Side-chain swaps in a minibinder against a DUF1353 protein

The target is a bacterial DUF1353 domain-containing protein.

Target sequence: MTIRHWVACRCLALATTSLLAHPAFSQDFGRYEGTVQTEWLEDGRKMRLLAPFTYYDHKGRKWDAPKDWVVDGASIPQVAWTFSGGPYEGKYRNASVVHDVGCDRKAQPWEDVHEVFYYGMLASGVEPWRAKIMYAAVYHFGPRWPRFVEVRDKTWRPRDVVPPHTVGAVKGSTAMVVASGSRAISGNDGNGSKTEKVAVVAINPPEKKFTAADFEELKGRIEASSATDSVSLQEIRNFVPTKQ

Starting binder sequence: MKIKKAWVEPLPESSDPNVGLGIIETEDGELFAFQFDKKTMELYSPPFDPEKRKLYEEALEILKK

Predicted structure:
């Protein structure tokens, strides 16, 4: 009588761990440091920051809102408040504080301040299509200010003013020389009698041309694509209204 | 870098009357621009470069005269 024992092969269930490839976030949405802490001022409209608040943007740049800075949401256009319920409501508050300080300070290009508002809203969990409507409002109706670039060029001529696009300025920006001169380049380049041109150039923003009707058309486009989030920031910036 | 002179230029098409445009000419003929608050005489967005920061702060002291 032979008893055969079946040796059960233990099939090790290979759990194929699919590494869920995180989408390649070469640009994350950034992060906040601190919390917005404020007191209302006597006018019932302005708020003073009681503690520092910082945003580190998607490019690693630091955007400070210092203690004692006064904010009032004035940098956020009325068309955005109608949509959001107010600049300091819920998930919009952190980004709105950073945006107010950036617009007051004017230390960075106005284009960057409005873009930081978008990514700052995403970092707070605002839906992308909602953040895009808010971005459209600040981009087209929000504050704009000039920036200044320092130029030097051995071959520079007065008509060869730095085109605004070479410094990342938007289409329709203009350039104006606000100071210029020549300097000797006395480095041992043969006879040592060479000069280079130097200038400070103002890059002025384009005029704001968007109407309320234009905004409603763009907002409708963004809303219609909300399920796919297919309208880019570039398309928002370059939007051509039907009535143009 | 040594400052030869510093002066204020008008801000073209500026909507903020409190922002000043400072221009620096160095002894070797370079030009630099910076923005400052006219009321507080403080830099807007001080540069990360310590040498530029020092230069702009020195220029502000000249402009206070």
């Amino acid at each position: 009588m032979t008893i055969r024992h079946w040796v059960a092969c233990r099939c090790l269930a290979l759990a194929t761990t699919s590494l869920l490839a995180h989408p390649a976030f070469s640009q994350d949405f950034g992060r906040y440091e601190g919390t917005v802490q404020t007191e209302w001022l006597e006018d019932g409209r302005k708020m003073r920051l009681l503690a520092p608040f910082t945003y580190y943007d998607h490019k690693g740049r630091k955007w400070d809102a210092p203690k004692d800075w006064v904010v009032d949401g004035a940098s956020i256009p009325q068309v955005a408040w109608t949509f959001s319920g107010g600049p300091y409501e819920g998930k919009y508050r952190n980004a709105s504080v950073v945006h107010d300080v950036g617009c007051d300070r004017k230390a960075q290009p106005w284009e960057d301040v409005h873009e930081v508002f978008y990514y700052g809203m995403l970092a707070s969990g605002v839906e992308p299509w909602r953040a895009k409507i808010m971005y459209a409002a600040v981009y087209h109706f929000g504050p704009r200010w000039p920036r200044f670039v320092e130029v030097r060029d051995k071959t520079w001529r007065p008509r060869d003013v730095v085109p605004p696009h070479t410094v990342g300025a938007v289409k329709g920006s203009t350039a104006m020389v606000v100071a210029s001169g020549s300097r000797a380049i006395s480095g041992n380049d043969g006879n040592g009698s060479k000069t280079e041109k130097v200038a400070v150039v103002a890059i002025n923003p384009p005029e704001k041309k968007f109407t309320a009707a234009d905004f409603e058309e763009l907002k409708g486009r963004i809303e219609a694509s909300s399920a796919t989030d297919s309208v880019s920031l570039q398309e928002i910036r370059n939007f051509v209204p039907t009535k143009q | 870098m040594k400052i030869k002179k510093a002066w204020v230029e008008p801000l073209p098409e500026s909507s903020d009357p409190n922002v000043g445009l400072g221009i620096i000419e160095t002894e070797d003929g370079e030009l630099f621009a910076f923005q400052f608050d006219k009321k507080t005489m403080e830099l807007y967005s001080p540069p990360f470069d310590p040498e530029k920061r020092k230069l702009y702060e020195e220029a502000l002291e000249i402009l206070k005269k």

Every structure and outcome here comes from prediction, and none from a binding measurement.

1. What happens when the binder takes Asp16 to Glu, Ile23 to Lys and Gln35 to Phe? Asp16 grazes the target's Asp104, Ile23 rests against its Ala179 and Val200, and Gln35 meets its Phe148. The combination is computed to be strongly unfavorable, with no reliable placement of the binder. Lysine's charge may suit that nonpolar patch poorly, but the swaps cannot be judged separately.

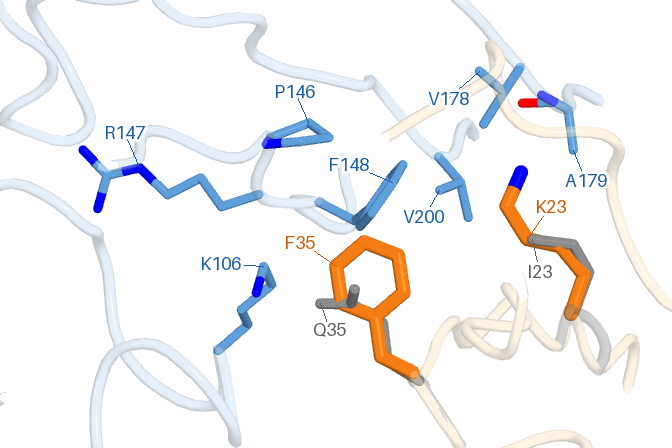
Gln35 to Phe and Ile23 to Lys near the target's Phe148, Ala179 and Val200, with old side chains gray, new ones orange and target residues blue. Throughout, dashed lines are the polar contacts of just the one model drawn; the text goes by what most predictions agree on, which may be fewer bonds.

2. How does the starting binder fare with Leu11 to Asn and Gln35 to His? Both old residues, one in a loop and one in the third strand, lie against the target's Phe148. This design is computed to be favorable and becomes the running best. In a shifted pose, Asn11 makes no lasting contact, while His35 touches Phe148 and Ala107 and hydrogen-bonds to the Ala107 backbone. The binder's Ser14 and Ser15 gain hydrogen bonds to the backbone of target Arg105 and Asp104. These bonds plausibly help, though neither swap earns sole credit.

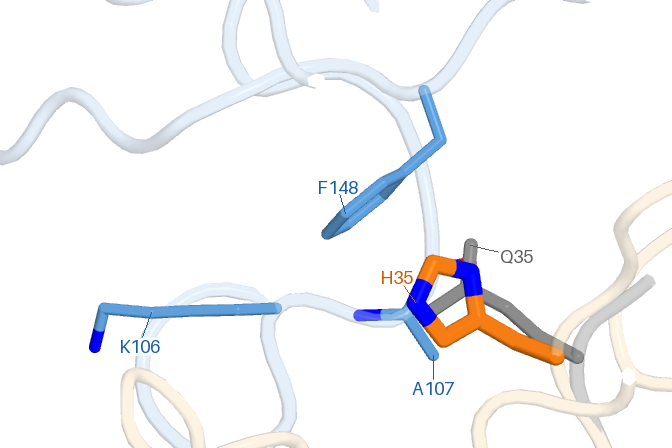
Gln35 to His beside the target's Lys106, Ala107 and Phe148.

3. What follows from Asp28 to Ser, Leu31 to Ala and Tyr56 to Ile? The binder's Asp28 forms a salt bridge with target Arg183, Leu31 covers Ala179, Ser180, Val198 and Ala199, and the helix residue Tyr56 brushes Glu150. The result is computed to be highly unfavorable, and the pose becomes uncertain. Shrinking Leu31 could leave a largely nonpolar surface uncovered, although the other swaps may contribute.

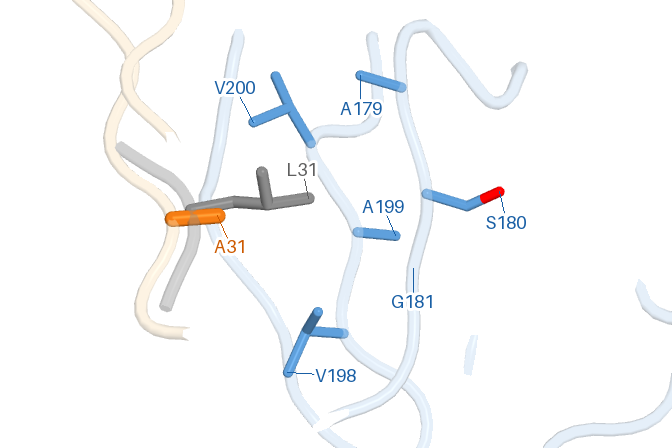
Leu31 to Ala by the target's Ala179, Ser180, Val198 and Ala199.

4. What about Ser15 to Gly with Val19 to Pro? The binder's Ser15 hydrogen-bonds to the backbone of target Asp104, and Val19, in the second strand, leans on Arg105 and Ala107. Together they are computed to be very unfavorable, leaving no dependable pose. Glycine loosens loops and proline lacks the backbone NH used in strand pairing, so either might unsettle this region.

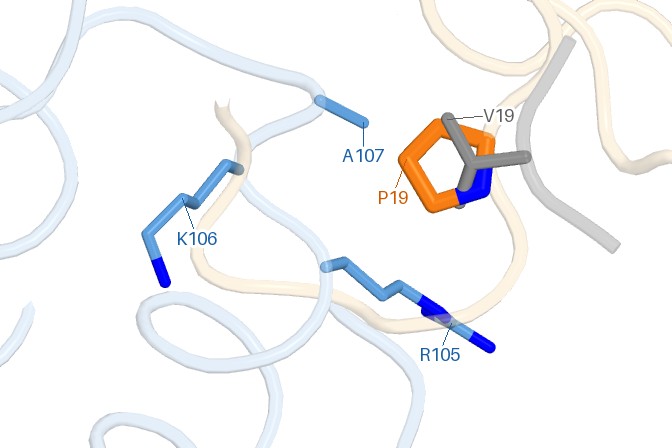
Val19 to Pro next to the target's Arg105, Lys106 and Ala107.

5. What does His35 to Asp do alone? The binder's histidine sits against target Ala107 and Phe148 and bonds to the Ala107 backbone. The swap is computed to be sharply unfavorable, and the binder finds no convincing position. A short, negative side chain probably suits these nonpolar neighbors poorly, and it cannot ordinarily donate a hydrogen bond.

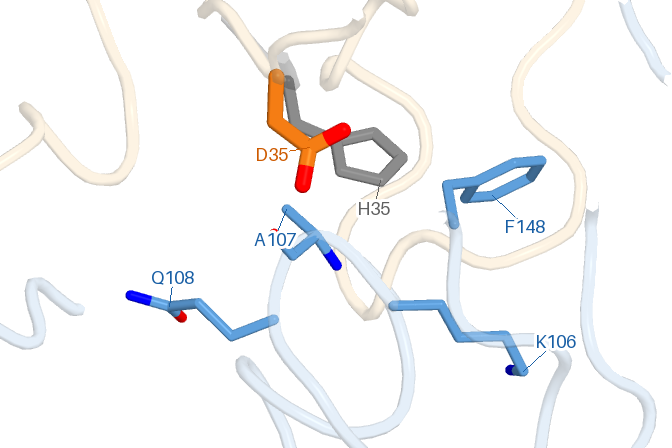
His35 to Asp among the target's Ala107, Gln108 and Phe148.

6. How do Glu13 to Asn, Ile23 to Ala and Ala59 to Gly play out? The binder's Glu13 contacts target Pro146, Ile23 now only skims Ala179 and Val200, and Ala59 has no regular partner. This trio is computed to be strongly unfavorable, with no trustworthy pose. The modest contacts at stake explain little; a smaller strand residue and a glycine in the helix may weaken the binder's own fold.

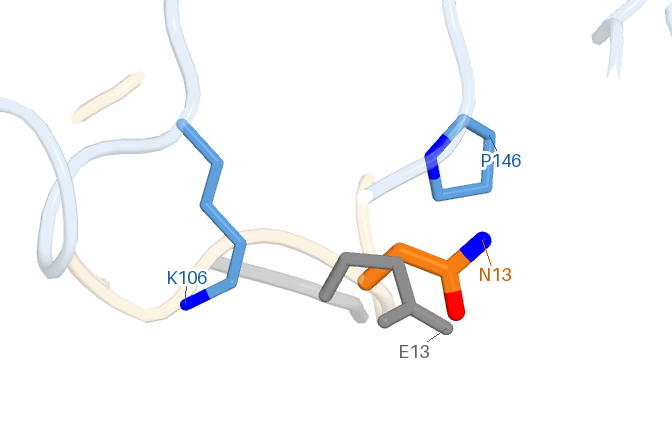
Glu13 to Asn near the target's Lys106 and Pro146.

7. What is the effect of Ser45 to Pro? This binder loop residue lightly touches target Ala107 and Gln108. The change is computed to be unfavorable by a wide margin. Proline keeps those faint contacts, but Ser14 and Ser15 lose backbone bonds to Arg105 and Asp104. Its rigid ring may alter how the binder sits, with consequences for a separate loop.

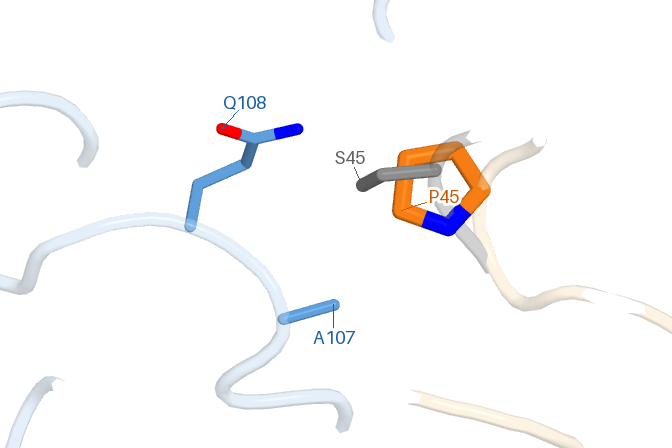
Ser45 to Pro beside the target's Ala107 and Gln108.

8. Where do Glu9 to Asp and Phe32 to Asp lead? Both are binder strand residues: Glu9 grazes target Val178, and Phe32 lies against Glu150. The pair is computed to be heavily unfavorable, and no clear pose emerges. Asp32 may repel Glu150, and aspartate is generally a poor strand former, but neither swap is isolated.

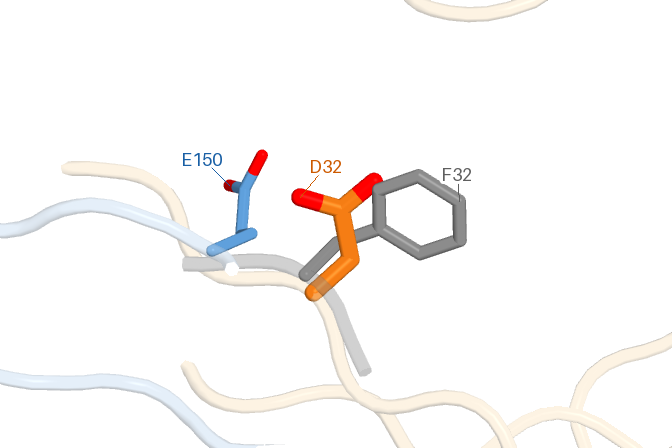
Phe32 to Asp next to the target's Glu150.

9. How does Asp28 to Glu compare? In this binder loop, Asp28 makes a salt bridge and a backbone hydrogen bond with target Arg183. The swap is computed to be about neutral and is not kept. Glu28 merely brushes Arg183 and Ala184, so those bonds appear dispensable, perhaps because the binder's Glu30 also pairs with Arg183.

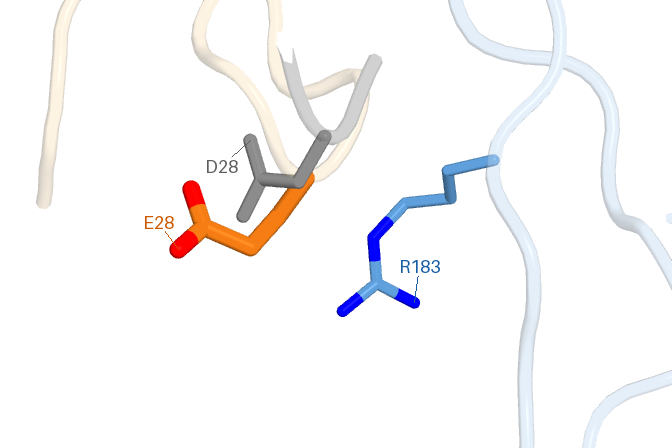
Asp28 to Glu near the target's Arg183.

10. What comes of Glu13 to Asp? The binder's glutamate rests on target Pro146. Shortening it is computed to be unfavorable. Asp13 still reaches Pro146, but the pose moves. The binder's Pro12, Ala33 and Phe48 gain contacts with Met176, Phe148 and Gln108, respectively, while Ser14 and Ser15 lose backbone bonds to Arg105 and Asp104. The added packing apparently fails to repay that loss.

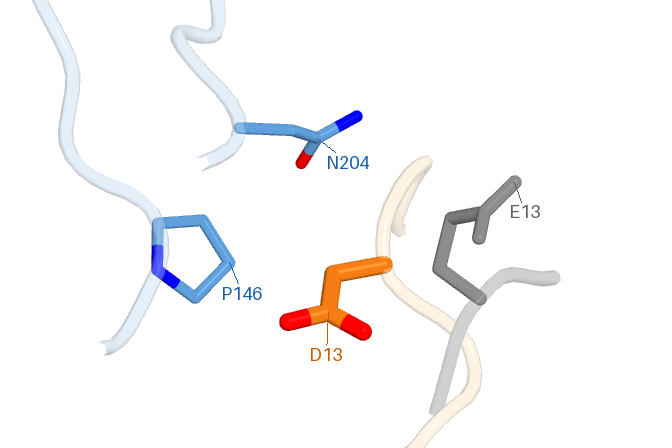
Glu13 to Asp with the target's Pro146 and Asn204.

11. What does Asp37 to Asn bring? This residue in the binder's third strand has no consistent contact with the target. Removing its charge is computed to be favorable, and the swap joins the running best. Asn37 also stays clear of the target, and the binder's Ser14 loses its packing against Arg105, so the contacts do not explain the gain.

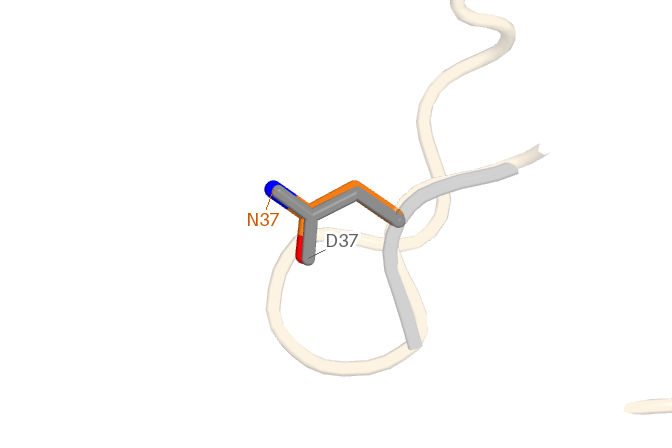
Asp37 to Asn, with no target residue close enough to draw.

12. How does the binder respond to Glu9 to Trp and Asp28 to Leu? Glu9 now lies against target Val178, while Asp28 bonds with Arg183. The design is computed to be very unfavorable and has no credible pose. Since Glu28 gave up the salt bridge harmlessly, tryptophan's bulk or a nonpolar leucine in the loop seems a likelier cause.

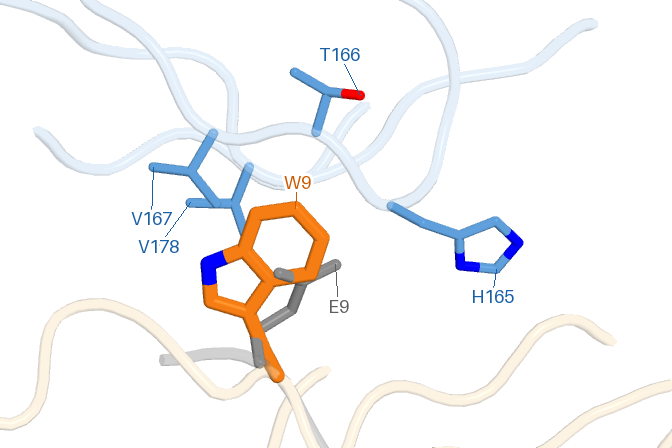
Glu9 to Trp near the target's His165, Thr166, Val167 and Val178.

13. What results from Leu21 to Ile, Glu30 to Asp and Ser45 to Tyr? The binder's Leu21 touches target Phe148, Glu30 forms salt bridges with Arg152 and Arg183, and Ser45 skims Ala107 and Gln108. The set is computed to be favorable, and all three swaps enter the running best. Ile21 and Asp30 keep their partners, while Tyr45 spreads across Arg61, Gln108, Pro109 and Asp112, hydrogen-bonding to Asp112. The binder's Pro46 gains a backbone bond to Arg61, Phe48 reaches Lys59 and Ala33 meets Phe148, though Ala33 loses its bond to Glu150 and Glu9 leaves Val178. The broader interface probably helps, but this design does not isolate tyrosine's share.

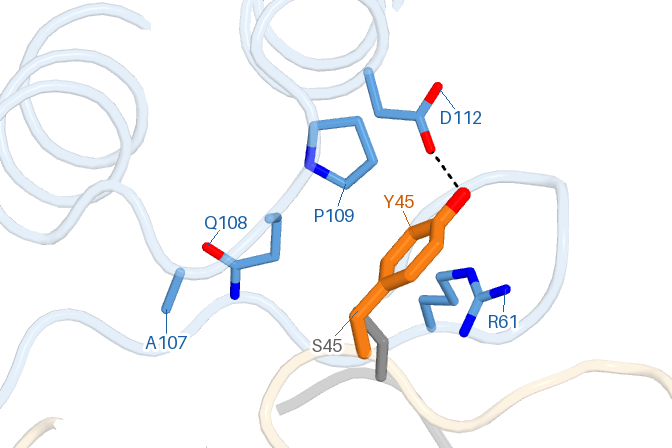
Ser45 to Tyr among the target's Arg61, Gln108, Pro109 and Asp112.

14. What happens with Phe34 to Trp? This binder strand residue has only glancing contact with target Phe148. The larger ring is computed to be unfavorable. Trp34 engages Phe148 no further, and Ser14 regains packing against Arg105. The contacts leave the decline unexplained; crowding within the binder is one possibility.

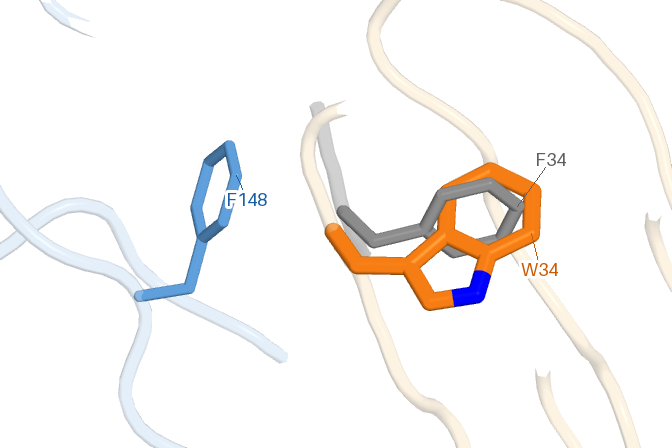
Phe34 to Trp near the target's Phe148.

15. What does Phe32 to Ala do? The binder's ring lies against target Glu150. The effect is computed to be roughly neutral, and the running best keeps Phe32. Ala32 only grazes Glu150 and Val200, suggesting that the ring adds little. If Asp32 contributed to the outcome of design 8, its charge or strand preference is a better suspect than its size.

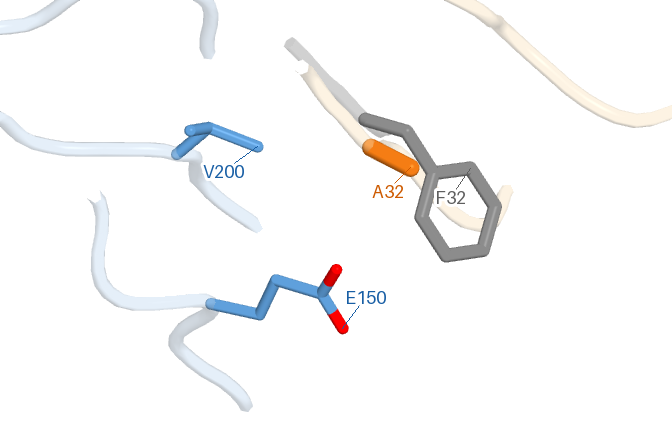
Phe32 to Ala beside the target's Glu150 and Val200.

16. How does Tyr45 to Lys fare? The binder's tyrosine covers target Arg61, Gln108 and Pro109 and bonds with Asp112. Replacing it is computed to be strongly unfavorable. Lys45 holds no lasting contact, and the binder's Pro46 and Phe48 lose their contacts with Arg61. Tyrosine's flat ring and hydroxyl likely anchor this loop in a way that a flexible, positive chain cannot.

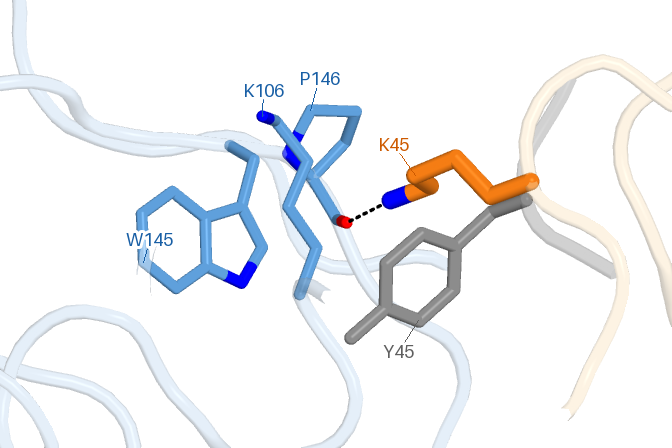
Tyr45 to Lys with the target's Lys106, Trp145 and Pro146.

Design 13 is the best overall, computed to be far more favorable than the start, with a confidently predicted interface. It carries Leu11 to Asn, Leu21 to Ile, Glu30 to Asp, Gln35 to His, Asp37 to Asn and Ser45 to Tyr.

Final binder sequence: MKIKKAWVEPNPESSDPNVGIGIIETEDGDLFAFHFNKKTMELYYPPFDPEKRKLYEEALEILKK

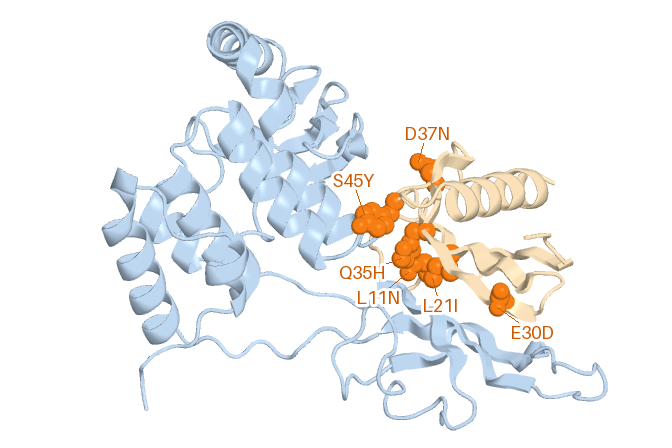
The whole final complex, with the target pale blue, the binder pale orange and side chains that differ from the start as orange spheres.

The predictions favor tyrosine at binder position 45, spanning target Arg61, Gln108, Pro109 and Asp112, and histidine at 35, against Ala107 and Phe148. They also favor a loop that lets Ser14 and Ser15 bond to the backbone of target Arg105 and Asp104.

The best model adds nonpolar binder residues: Val19 against target Arg105 and Ala107, Ile21 and Ala33 against Phe148, and Leu31 over Ala179, Ser180 and Val198. The binder's Tyr44 lies along Arg105, Ala107 and Gln108. Opposite charges pair binder Asp16 with Arg105, Asp30 with Arg152 and Arg183, and Lys52 with Glu150. None of these supporting residues is tested alone.

Away from the contacts, the predictions prefer Asn to Asp at binder position 37, and they tolerate Glu28 and Ala32. They argue most strongly against Asp35, Pro45 and Lys45, and also against Asp13 and Trp34.